Mutations in a nanobody against an Arm DNA-binding domain

What part of the target does this binder cover? It lies across one face of an Arm DNA-binding domain-containing protein from Gammaproteobacteria, where the edge of a β-strand runs beside a helix and the chain's tail. Domains of this family typically help recombinase enzymes grip DNA. The strand offers open backbone and greasy side chains, while the helix offers a mix of greasy, polar and charged ones. Everything said here about structure or binding is computed by models; none of it is an experimental finding.

Target sequence: MMLLTELGIRRAKPKSSVYSLKDGKELSLRIEPRGGKLWHFRFYWQGKQQRISLGNYPDVGLLQARQRRDDARTLIANGIN

Starting nanobody: QVQLQESGGGLVQAGGSLRLSCAASGRTDNILTMGWFRQAPGTEREFVAAIRLSDGRTYYADSVKGRFTISIDKAKNTVYLQMNSLKPEDTAVYYCAAIEKIGATNFILYWGQGTQVTVSS

Modelled complex:
Amino acid sequence: MMLLTELGIRRAKPKSSVYSLKDGKELSLRIEPRGGKLWHFRFYWQGKQQRISLGNYPDVGLLQARQRRDDARTLIANGIN
Amino acid sequence: QVQLQESGGGLVQAGGSLRLSCAASGRTDNILTMGWFRQAPGTEREFVAAIRLSDGRTYYADSVKGRFTISIDKAKNTVYLQMNSLKPEDTAVYYCAAIEKIGATNFILYWGQGTQVTVSS
């Protein structure tokens, strides 16, 4: 799976339906038809895929999103059973 | 949505103590965990401590075990970090974080704005 770049994120355009761009380690950027770009981290818990929101692009940039993904992983491992 | 407000930071001499607070407000009924991270200039943010709200179980980074204690007052939705035996290496901006469950498989991570802790030698 290819890693995202800031340039690639800036050039990603809304489509008629929602789609996502994937980065490594279960980080993704959800691109909504209205133009919103939302960071998500996915993980498995209790046999189900879970999703945690990390904030919106561009307020949260690519490097920040990767840090928030790692922080979320740590907090989940130490705070959610 | 959830708002987090840190307080209690400041300047303290090495060997001293400081108590940080993080008050959660807004939609607080489904907060599952709260915790503290810290970031010194030029470094990555690092985990400090967390508490699971359902049963009060606590978790600590190795670098702070035995010196820091996390606790909660559920009535006030406020988490505390008691920091004892402070070292210059503890100097950082301390950030409160919380995870809220908003659906069967959906969560939100919230961050406070941070409070500066400076430990002088």
């Amino acid at each position: 799976m290819m890693l995202l770049t800031e340039l690639g994120i800036r050039r990603a355009k809304p489509k008629s339906s929602v789609y996502s761009l994937k980065d490594g380690k279960e980080l993704s950027l959800r691109i909504e038809p209205r133009g919103g770009k939302l960071w998500h981290f996915r993980f498995y818990w209790q046999g189900k895929q879970q999703r945690i929101s990390l904030g919106n692009y561009p307020d949260v940039g690519l490097l920040q999103a990767r840090q928030r993904r790692d922080d979320a992983r740590t907090l989940i491992a130490n705070g959610i059973n | 949505q959830v708002q987090l407000q840190e307080s209690g930071g400041g300047l303290v001499q090495a060997g001293g103590s400081l108590r940080l607070s993080c008050a959660a407000s807004g939609r607080t009924d489904n907060i599952l965990t709260m915790g503290w991270f810290r970031q010194a200039p030029g470094t990555e943010r690092e985990f400090v401590a967390a508490i699971r709200l359902s049963d009060g179980r606590t978790y600590y980074a190795d670098s702070v075990k035995g010196r820091f204690t996390i606790s909660i007052d559920k009535a006030k939705n406020t988490v505390y970090l008691q920091m004892n035996s402070l070292k210059p290496e503890d100097t950082a901006v301390y950030y409160c974080a919380a995870i809220e469950k908003i659906g069967a498989t959906n969560f939100i991570l919230y961050w406070g704005q941070g409070t500066q802790v400076t430990v002088s030698s």

How does the starting design sit there? Numbering runs sequentially along each chain. In the modelled complex, the binder's third loop (CDR3) lies along target strand residues 50 to 54, with T105, F107 and L109 forming backbone hydrogen bonds to R51 and S53. Its I99 and F107 cover greasy target residues such as I52. Binder residues R52 and Y59, from CDR2, sit near the target's N78, G79 and N81. On the framework, F37, R45, F47 and W111 meet the helix, and R45 forms a salt bridge with the target's D71. This design is the first incumbent.

The binder's I99, in CDR3, rests against the target's I52, L75 and I80. What would you expect I99S to do to the strength of binding, if anything?

Prediction: Weaken it, by a large margin, so the incumbent stays. The model no longer finds a placement it trusts. Serine is small and polar, which probably leaves this greasy patch poorly filled.

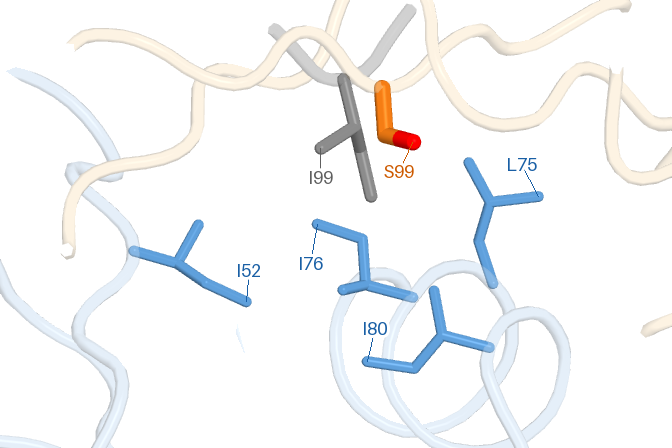
Close-up of I99S, with the old side chain gray, the new one orange and the target's I52, L75, I76 and I80 blue. Dashes in these pictures mark polar contacts in a single prediction; the text goes by what most predictions agree on, which may be fewer bonds.

The next round pairs G35D, in CDR1, with I108G, in CDR3. G35 has no steady contact with the target, and I108 only grazes I52 and S53. If these two mutations were the only differences from the incumbent, would binding remain the same?

Prediction: No, it would decrease greatly, and the incumbent stays. The complex loses its dependable modelled pose. One mutation adds a charge and the other removes a side chain, but nothing here separates their effects.

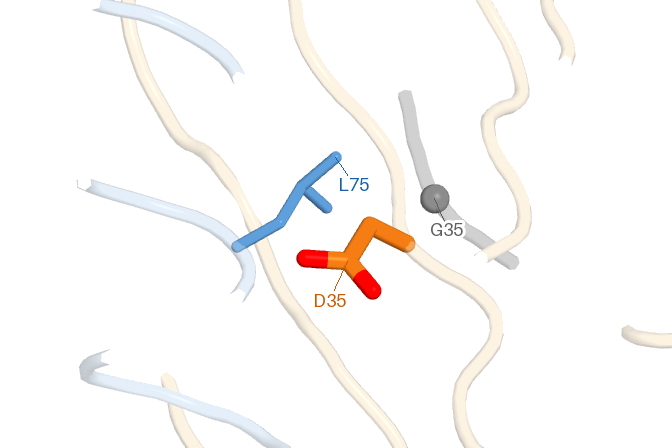
Close-up of G35D, with the target's L75 drawn.

Imagine a version that differs from the incumbent only by I99Y, replacing the isoleucine that touches I52, L75 and I80. How would its affinity compare?

Prediction: Much lower than the incumbent's, which is kept. Y99 still meets I52 and gains a hydrogen bond to the target's N81, but it gives up L75 and I80. The likely reason is that a bulky, partly polar ring fits this pocket less well than a compact greasy chain.

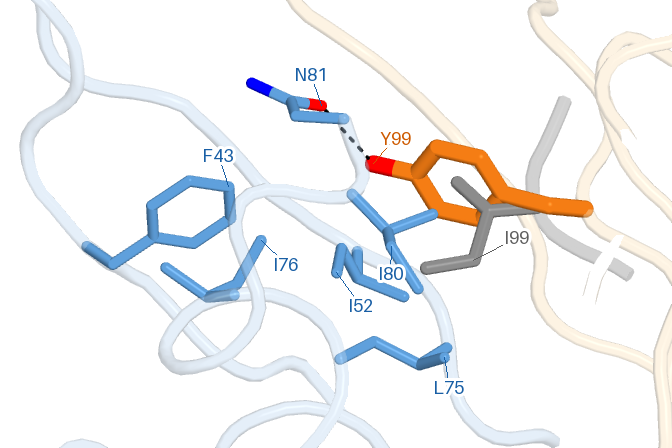
Close-up of I99Y, with the target's F43, I52, L75, I76, I80 and N81 drawn.

A50, in CDR2, makes only slight contact with the target's L75 and N78. What does A50F do to binding?

Prediction: It weakens binding, and the incumbent stays. F50 makes fuller contact with L75 and N78 and adds G79, while the binder's L109 loses its touch on A72. Perhaps the large ring disturbs neighbors that were already well placed.

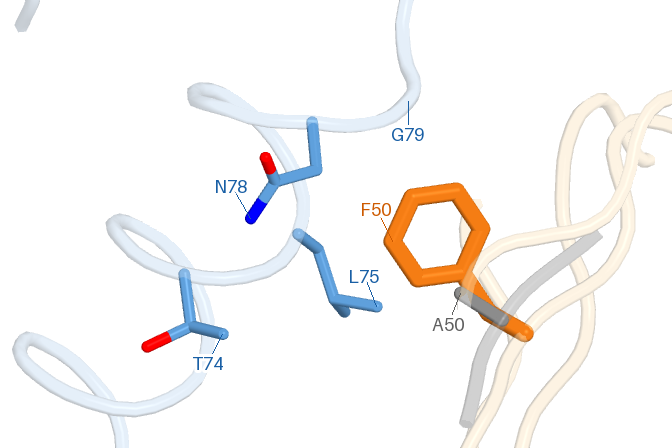
Close-up of A50F, with the target's T74, L75, N78 and G79 drawn.

T105, in CDR3, lies against the target's Q50 and shares a backbone hydrogen bond with R51. What's T105K likely to do to binding?

Prediction: Likely diminish it, so the incumbent remains. K105 keeps both of those contacts. Elsewhere, the binder's F37 gains T74 and R45 loses Q67. These small shifts do not clearly explain the drop.

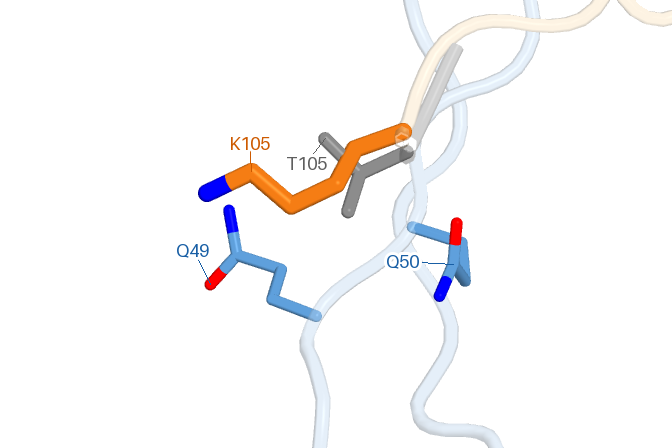
Close-up of T105K, with the target's Q49 and Q50 drawn.

R52, in CDR2, touches the target's G79 and N81. What would you expect R52Q to do to the strength of binding, if anything?

Prediction: Probably nothing, and the incumbent is retained. Q52 keeps G79 but loses N81. The arginine's length and charge apparently earn little here, since a shorter, neutral side chain does about as well.

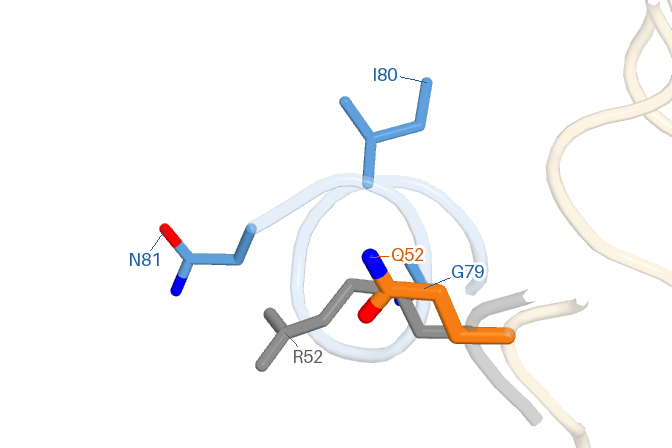
Close-up of R52Q, with the target's G79, I80 and N81 drawn.

F107, in CDR3, covers the target's F43, Q50, I52 and I80, and its backbone bonds to R51 and S53. If F107V were the only difference from the incumbent, would binding remain the same?

Prediction: No, it would decrease by a large margin, and the incumbent stays. No reliable arrangement of the complex emerges. Valine is much smaller than phenylalanine, so it probably covers too little of this surface.

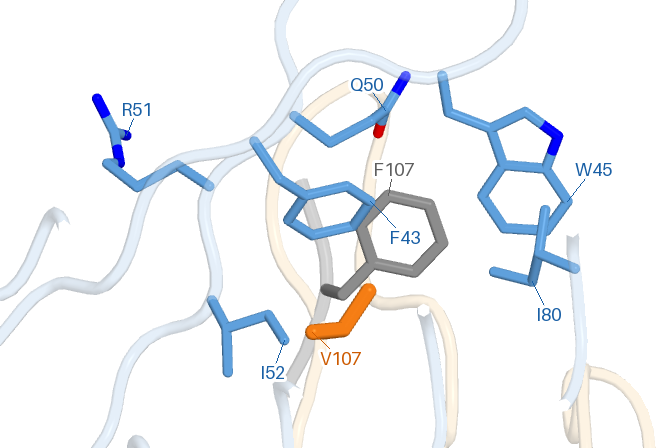
Close-up of F107V, with the target's F43, W45, Q50, R51, I52 and I80 drawn.

Now two mutations arrive together: Y59V, in CDR2, and L109R, in CDR3. Y59 touches the target's N78; L109 touches I52, L54 and A72, and its backbone bonds to S53. How would the affinity of this version compare with the incumbent's?

Prediction: Far lower, so the incumbent is kept. The model cannot place the pair with any assurance. Putting a charged arginine among greasy neighbors is a plausible problem, but this round alone cannot assign the blame.

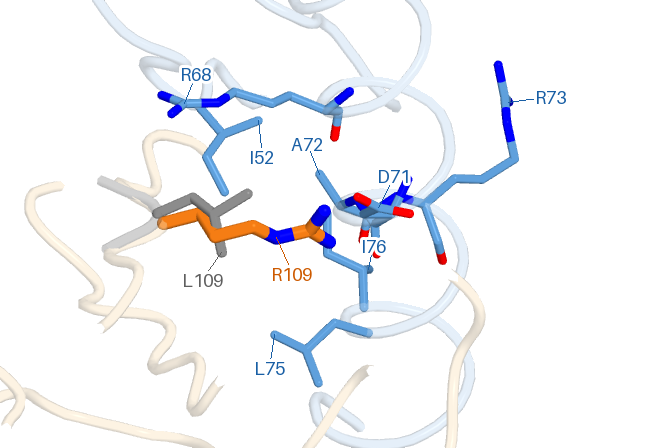
Close-up of L109R laid onto the earlier design's pose, with the target's I52, R68, D71, A72, R73, L75 and I76 drawn.

What does I99D do to binding, given that I99 sits against the target's I52, L75 and I80?

Prediction: It weakens binding severely, and the incumbent stays. Again the modelled pose cannot be trusted. Aspartate carries a negative charge, which is probably costly to bury against greasy side chains.

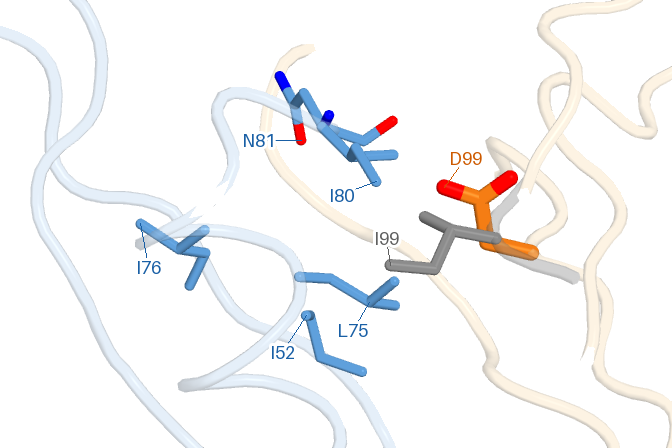
Close-up of I99D, with the target's I52, L75, I76, I80 and N81 drawn.

L109 touches the target's I52, L54 and A72 and has a backbone hydrogen bond with S53. What's L109V likely to do to binding?

Prediction: Likely diminish it, leaving the incumbent in place. V109 keeps only I52; the contacts with L54 and A72 go, and so does the backbone bond to S53. Losing that bond is a likely part of the cost.

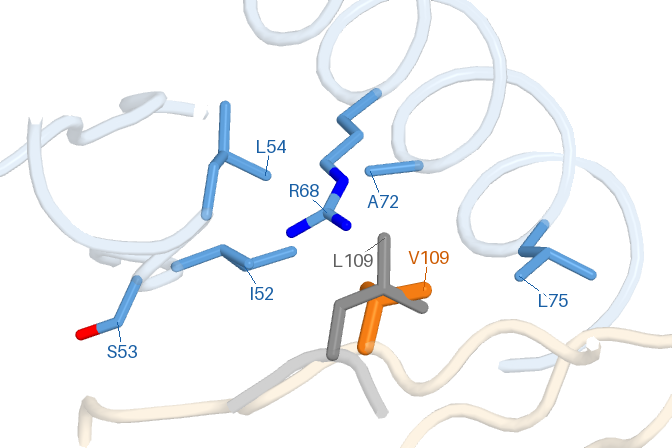
Close-up of L109V, with the target's I52, S53, L54, R68, A72 and L75 drawn.

Y59, in CDR2, rests on the target's N78. What would you expect Y59F, which removes only the hydroxyl, to do to the strength of binding, if anything?

Prediction: Probably nothing, and the incumbent stays. F59 still rests on N78. The hydroxyl makes no listed hydrogen bond in the incumbent, so its loss plausibly costs little.

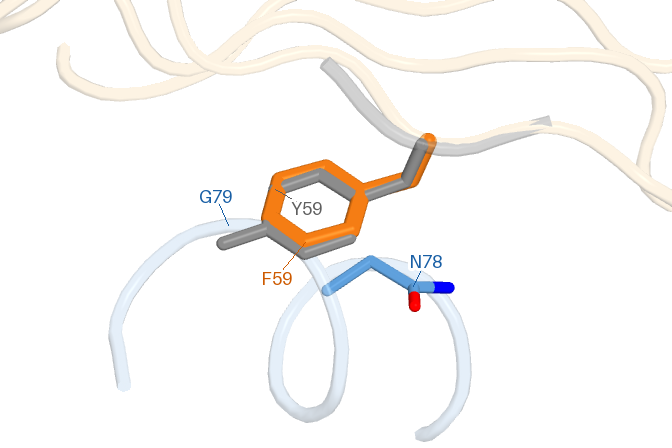
Close-up of Y59F, with the target's N78 and G79 drawn.

If R52Y were the only difference from the incumbent, replacing the arginine that touches G79 and N81, would binding remain the same?

Prediction: No, it would increase by a large margin, and R52Y is carried forward in a new incumbent. The Y52 side chain hydrogen-bonds to the backbone of the target's L75 and G79 and lies against N78 and G79. Binder residues R57 and Y59 also gain hydrogen bonds to the target's backbone. Tyrosine probably suits this spot because it joins a broad ring to a polar hydroxyl.

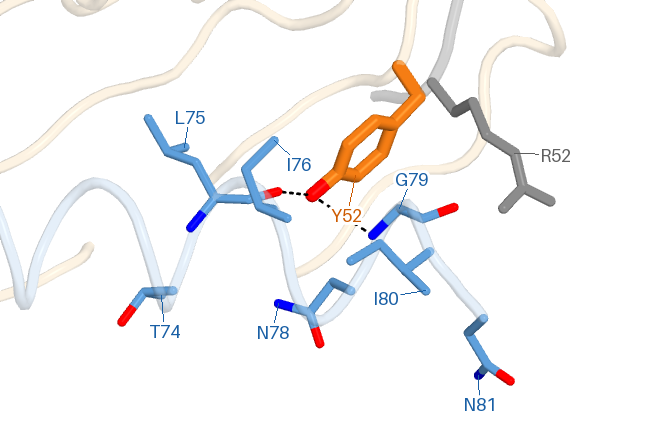
Close-up of R52Y, with the target's T74, L75, I76, N78, G79, I80 and N81 drawn.

In this new incumbent, I99 touches the target's L75 and I76. Imagine a version that differs only by I99V. How would its affinity compare?

Prediction: Lower than the incumbent's, which stays. V99 holds on to L75 but loses I76. Valine is greasy too, yet one carbon shorter, and it probably falls short of filling the space.

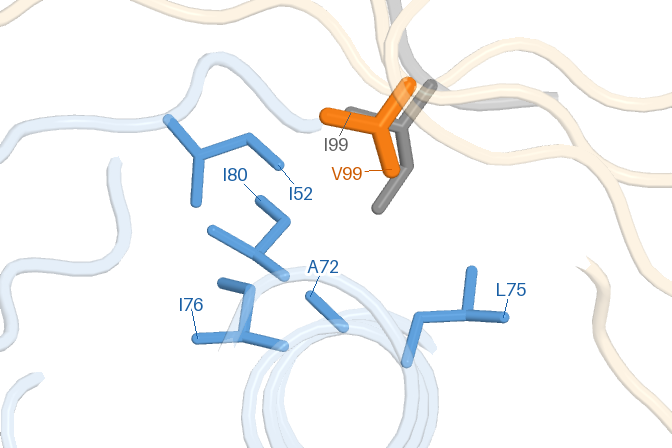
Close-up of I99V, with the target's I52, A72, L75, I76 and I80 drawn.

F107 now touches the target's Q50 and I52, with backbone bonds to R51 and S53. What does F107I do to binding?

Prediction: It weakens binding greatly, so the incumbent is kept. I107 touches F43, Q50 and I52, but its backbone bond to S53 disappears, and the binder's T105 loses Q50. The strand pairing is probably disturbed, even though the new side chain is still greasy.

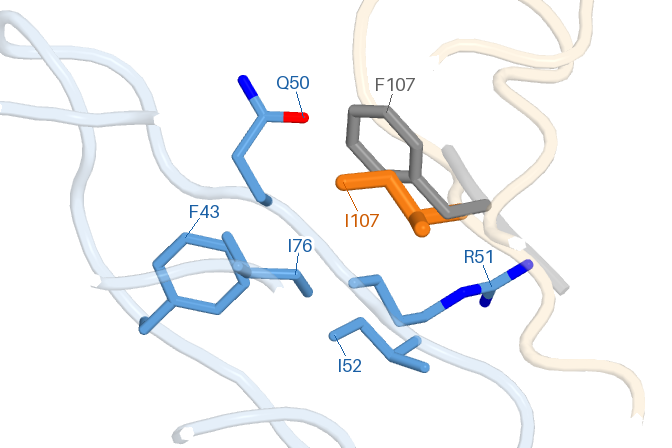
Close-up of F107I, with the target's F43, Q50, R51, I52 and I76 drawn.

T105 still lies against the target's Q50 and bonds through its backbone to R51. What's T105D likely to do to binding?

Prediction: Likely diminish it, and the incumbent remains. D105 keeps those contacts and even adds a hydrogen bond to Q50. Since K105 also fared worse, a cost for placing any charge here is one possible reason, though the contacts do not show it.

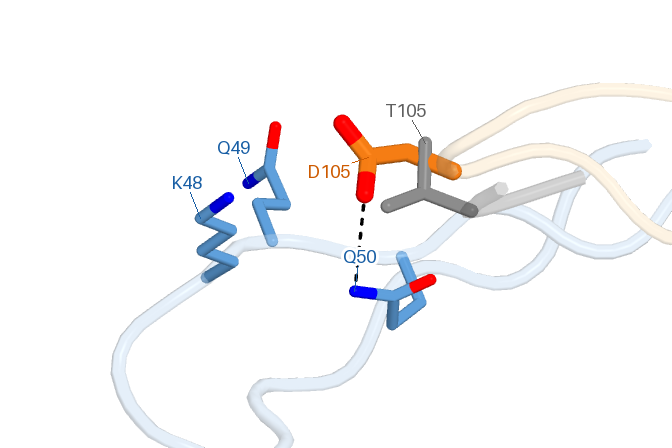
Close-up of T105D, with the target's K48, Q49 and Q50 drawn.

T33, in CDR1, has only a faint contact with the target's L75. What would you expect T33V to do to the strength of binding, if anything?

Prediction: Probably strengthen it, and T33V joins the incumbent. V33 settles firmly against L75. Valine is about the size of threonine but lacks the hydroxyl, so it probably suits a greasy neighbor better.

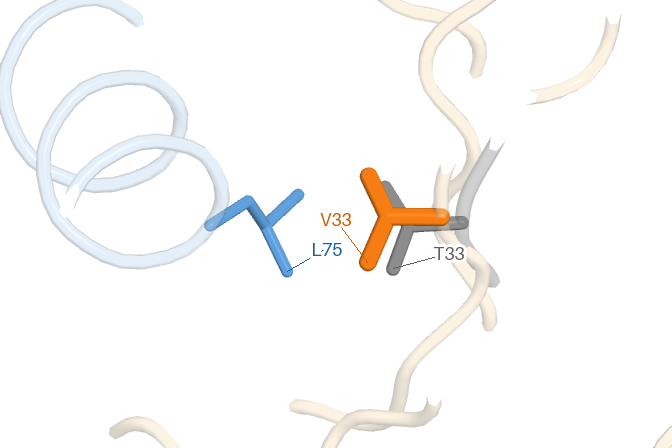
Close-up of T33V, with the target's L75 drawn.

N106, in CDR3, has a hydrogen bond to the target's R51. If N106S were the only difference from the incumbent, would binding remain the same?

Prediction: Yes, it would stay about the same, and the incumbent is unchanged. S106 has only a slight contact with R51. The asparagine's hydrogen bond therefore seems to contribute little.

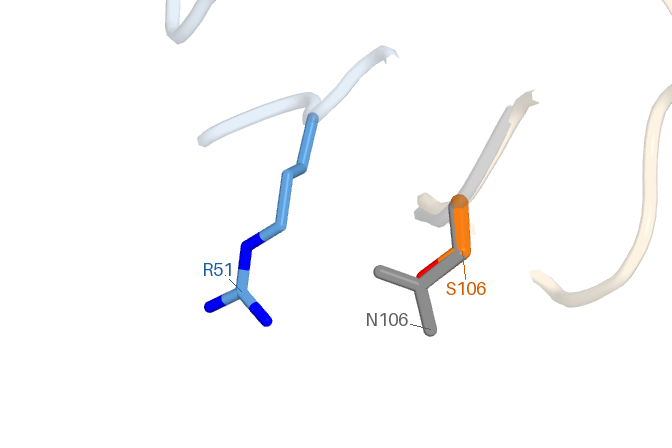
Close-up of N106S, with the target's R51 drawn.

Y59 now hydrogen-bonds to the backbone of the target's N78 as well as resting on that residue. Imagine a version that differs from the incumbent only by Y59S. How would its affinity compare?

Prediction: Comparable, roughly unchanged, so the incumbent stays. S59 still touches N78, without the hydrogen bond. Neither the ring nor that bond appears essential at this position.

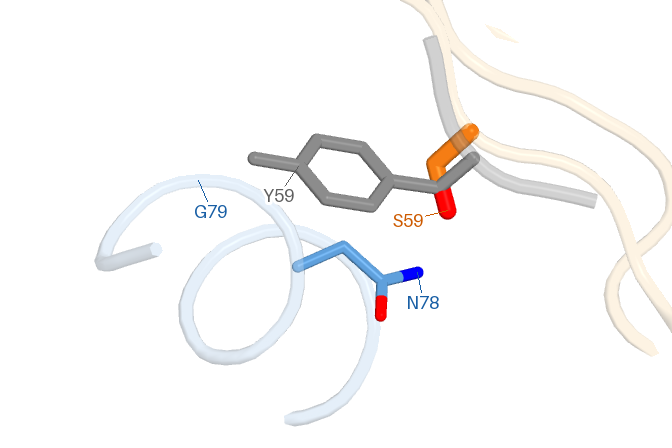
Close-up of Y59S, with the target's N78 and G79 drawn.

Two CDR3 mutations come together here, F107M and L109A. F107 touches the target's Q50 and I52 and has backbone bonds to R51 and S53; L109 touches L54 and R68 and has a backbone bond to S53. What does the pair do to binding?

Prediction: It strengthens binding, and both mutations enter the incumbent. M107 touches F43, Q50 and I52, and every one of those backbone bonds survives. A109 loses its side-chain contacts, while the binder's W111 gains a hydrogen bond to D71. Methionine's long, greasy chain may fit well, but the gain belongs to the pair.

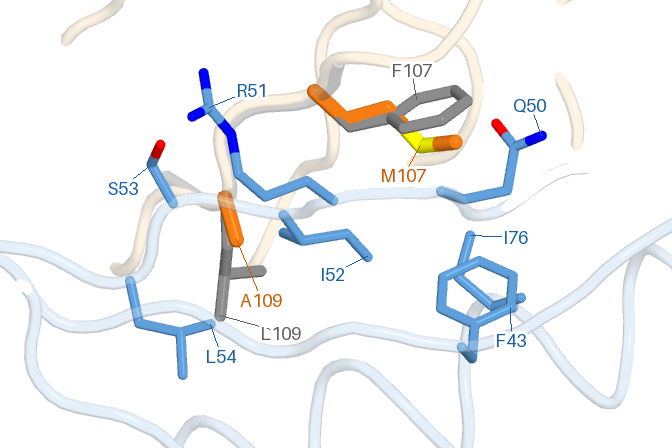
Close-up of F107M and L109A, with the target's F43, Q50, R51, I52, S53, L54 and I76 drawn.

Which design leads overall? It is the start plus R52Y, T33V, F107M and L109A. It is predicted to bind far better than the start, with a confidently modelled interface.

Final nanobody: QVQLQESGGGLVQAGGSLRLSCAASGRTDNILVMGWFRQAPGTEREFVAAIYLSDGRTYYADSVKGRFTISIDKAKNTVYLQMNSLKPEDTAVYYCAAIEKIGATNMIAYWGQGTQVTVSS

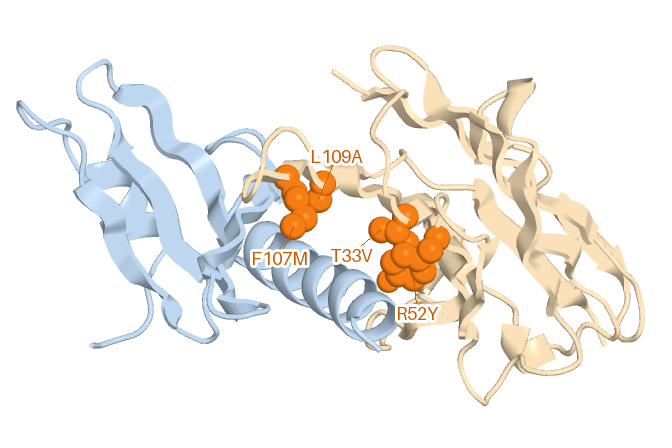
The whole final complex, with the target pale blue, the binder pale orange and the side chains that differ from the start as orange spheres.

What does this target want from a binder? The predictions favor a CDR3 that pairs its backbone with R51 and S53 of the target strand. Position 107 needs a greasy side chain that keeps that pairing: phenylalanine serves, and methionine does well alongside A109, whereas valine and isoleucine fare much worse. At 109, valine loses the backbone bond and is predicted to weaken binding, while alanine keeps it, though alanine was seen only together with M107.

Position 99 calls for isoleucine, set against the helix's L75 and I76. Valine falls short, and serine, tyrosine and aspartate cost far more. Position 52 favors tyrosine, which reaches the backbone of L75 and G79; arginine and glutamine there look equivalent to each other and much poorer. Position 33 prefers valine, facing L75.

Some places are forgiving: position 59 accepts tyrosine, phenylalanine or serine, and position 106 accepts asparagine or serine. What should be avoided? The predictions speak against a charge at 99 or 105 and a large ring at 50. They also disfavor the pairs G35D with I108G and Y59V with L109R, without showing which member does the harm. Extra contacts alone are no guarantee, as F50 and D105 both show.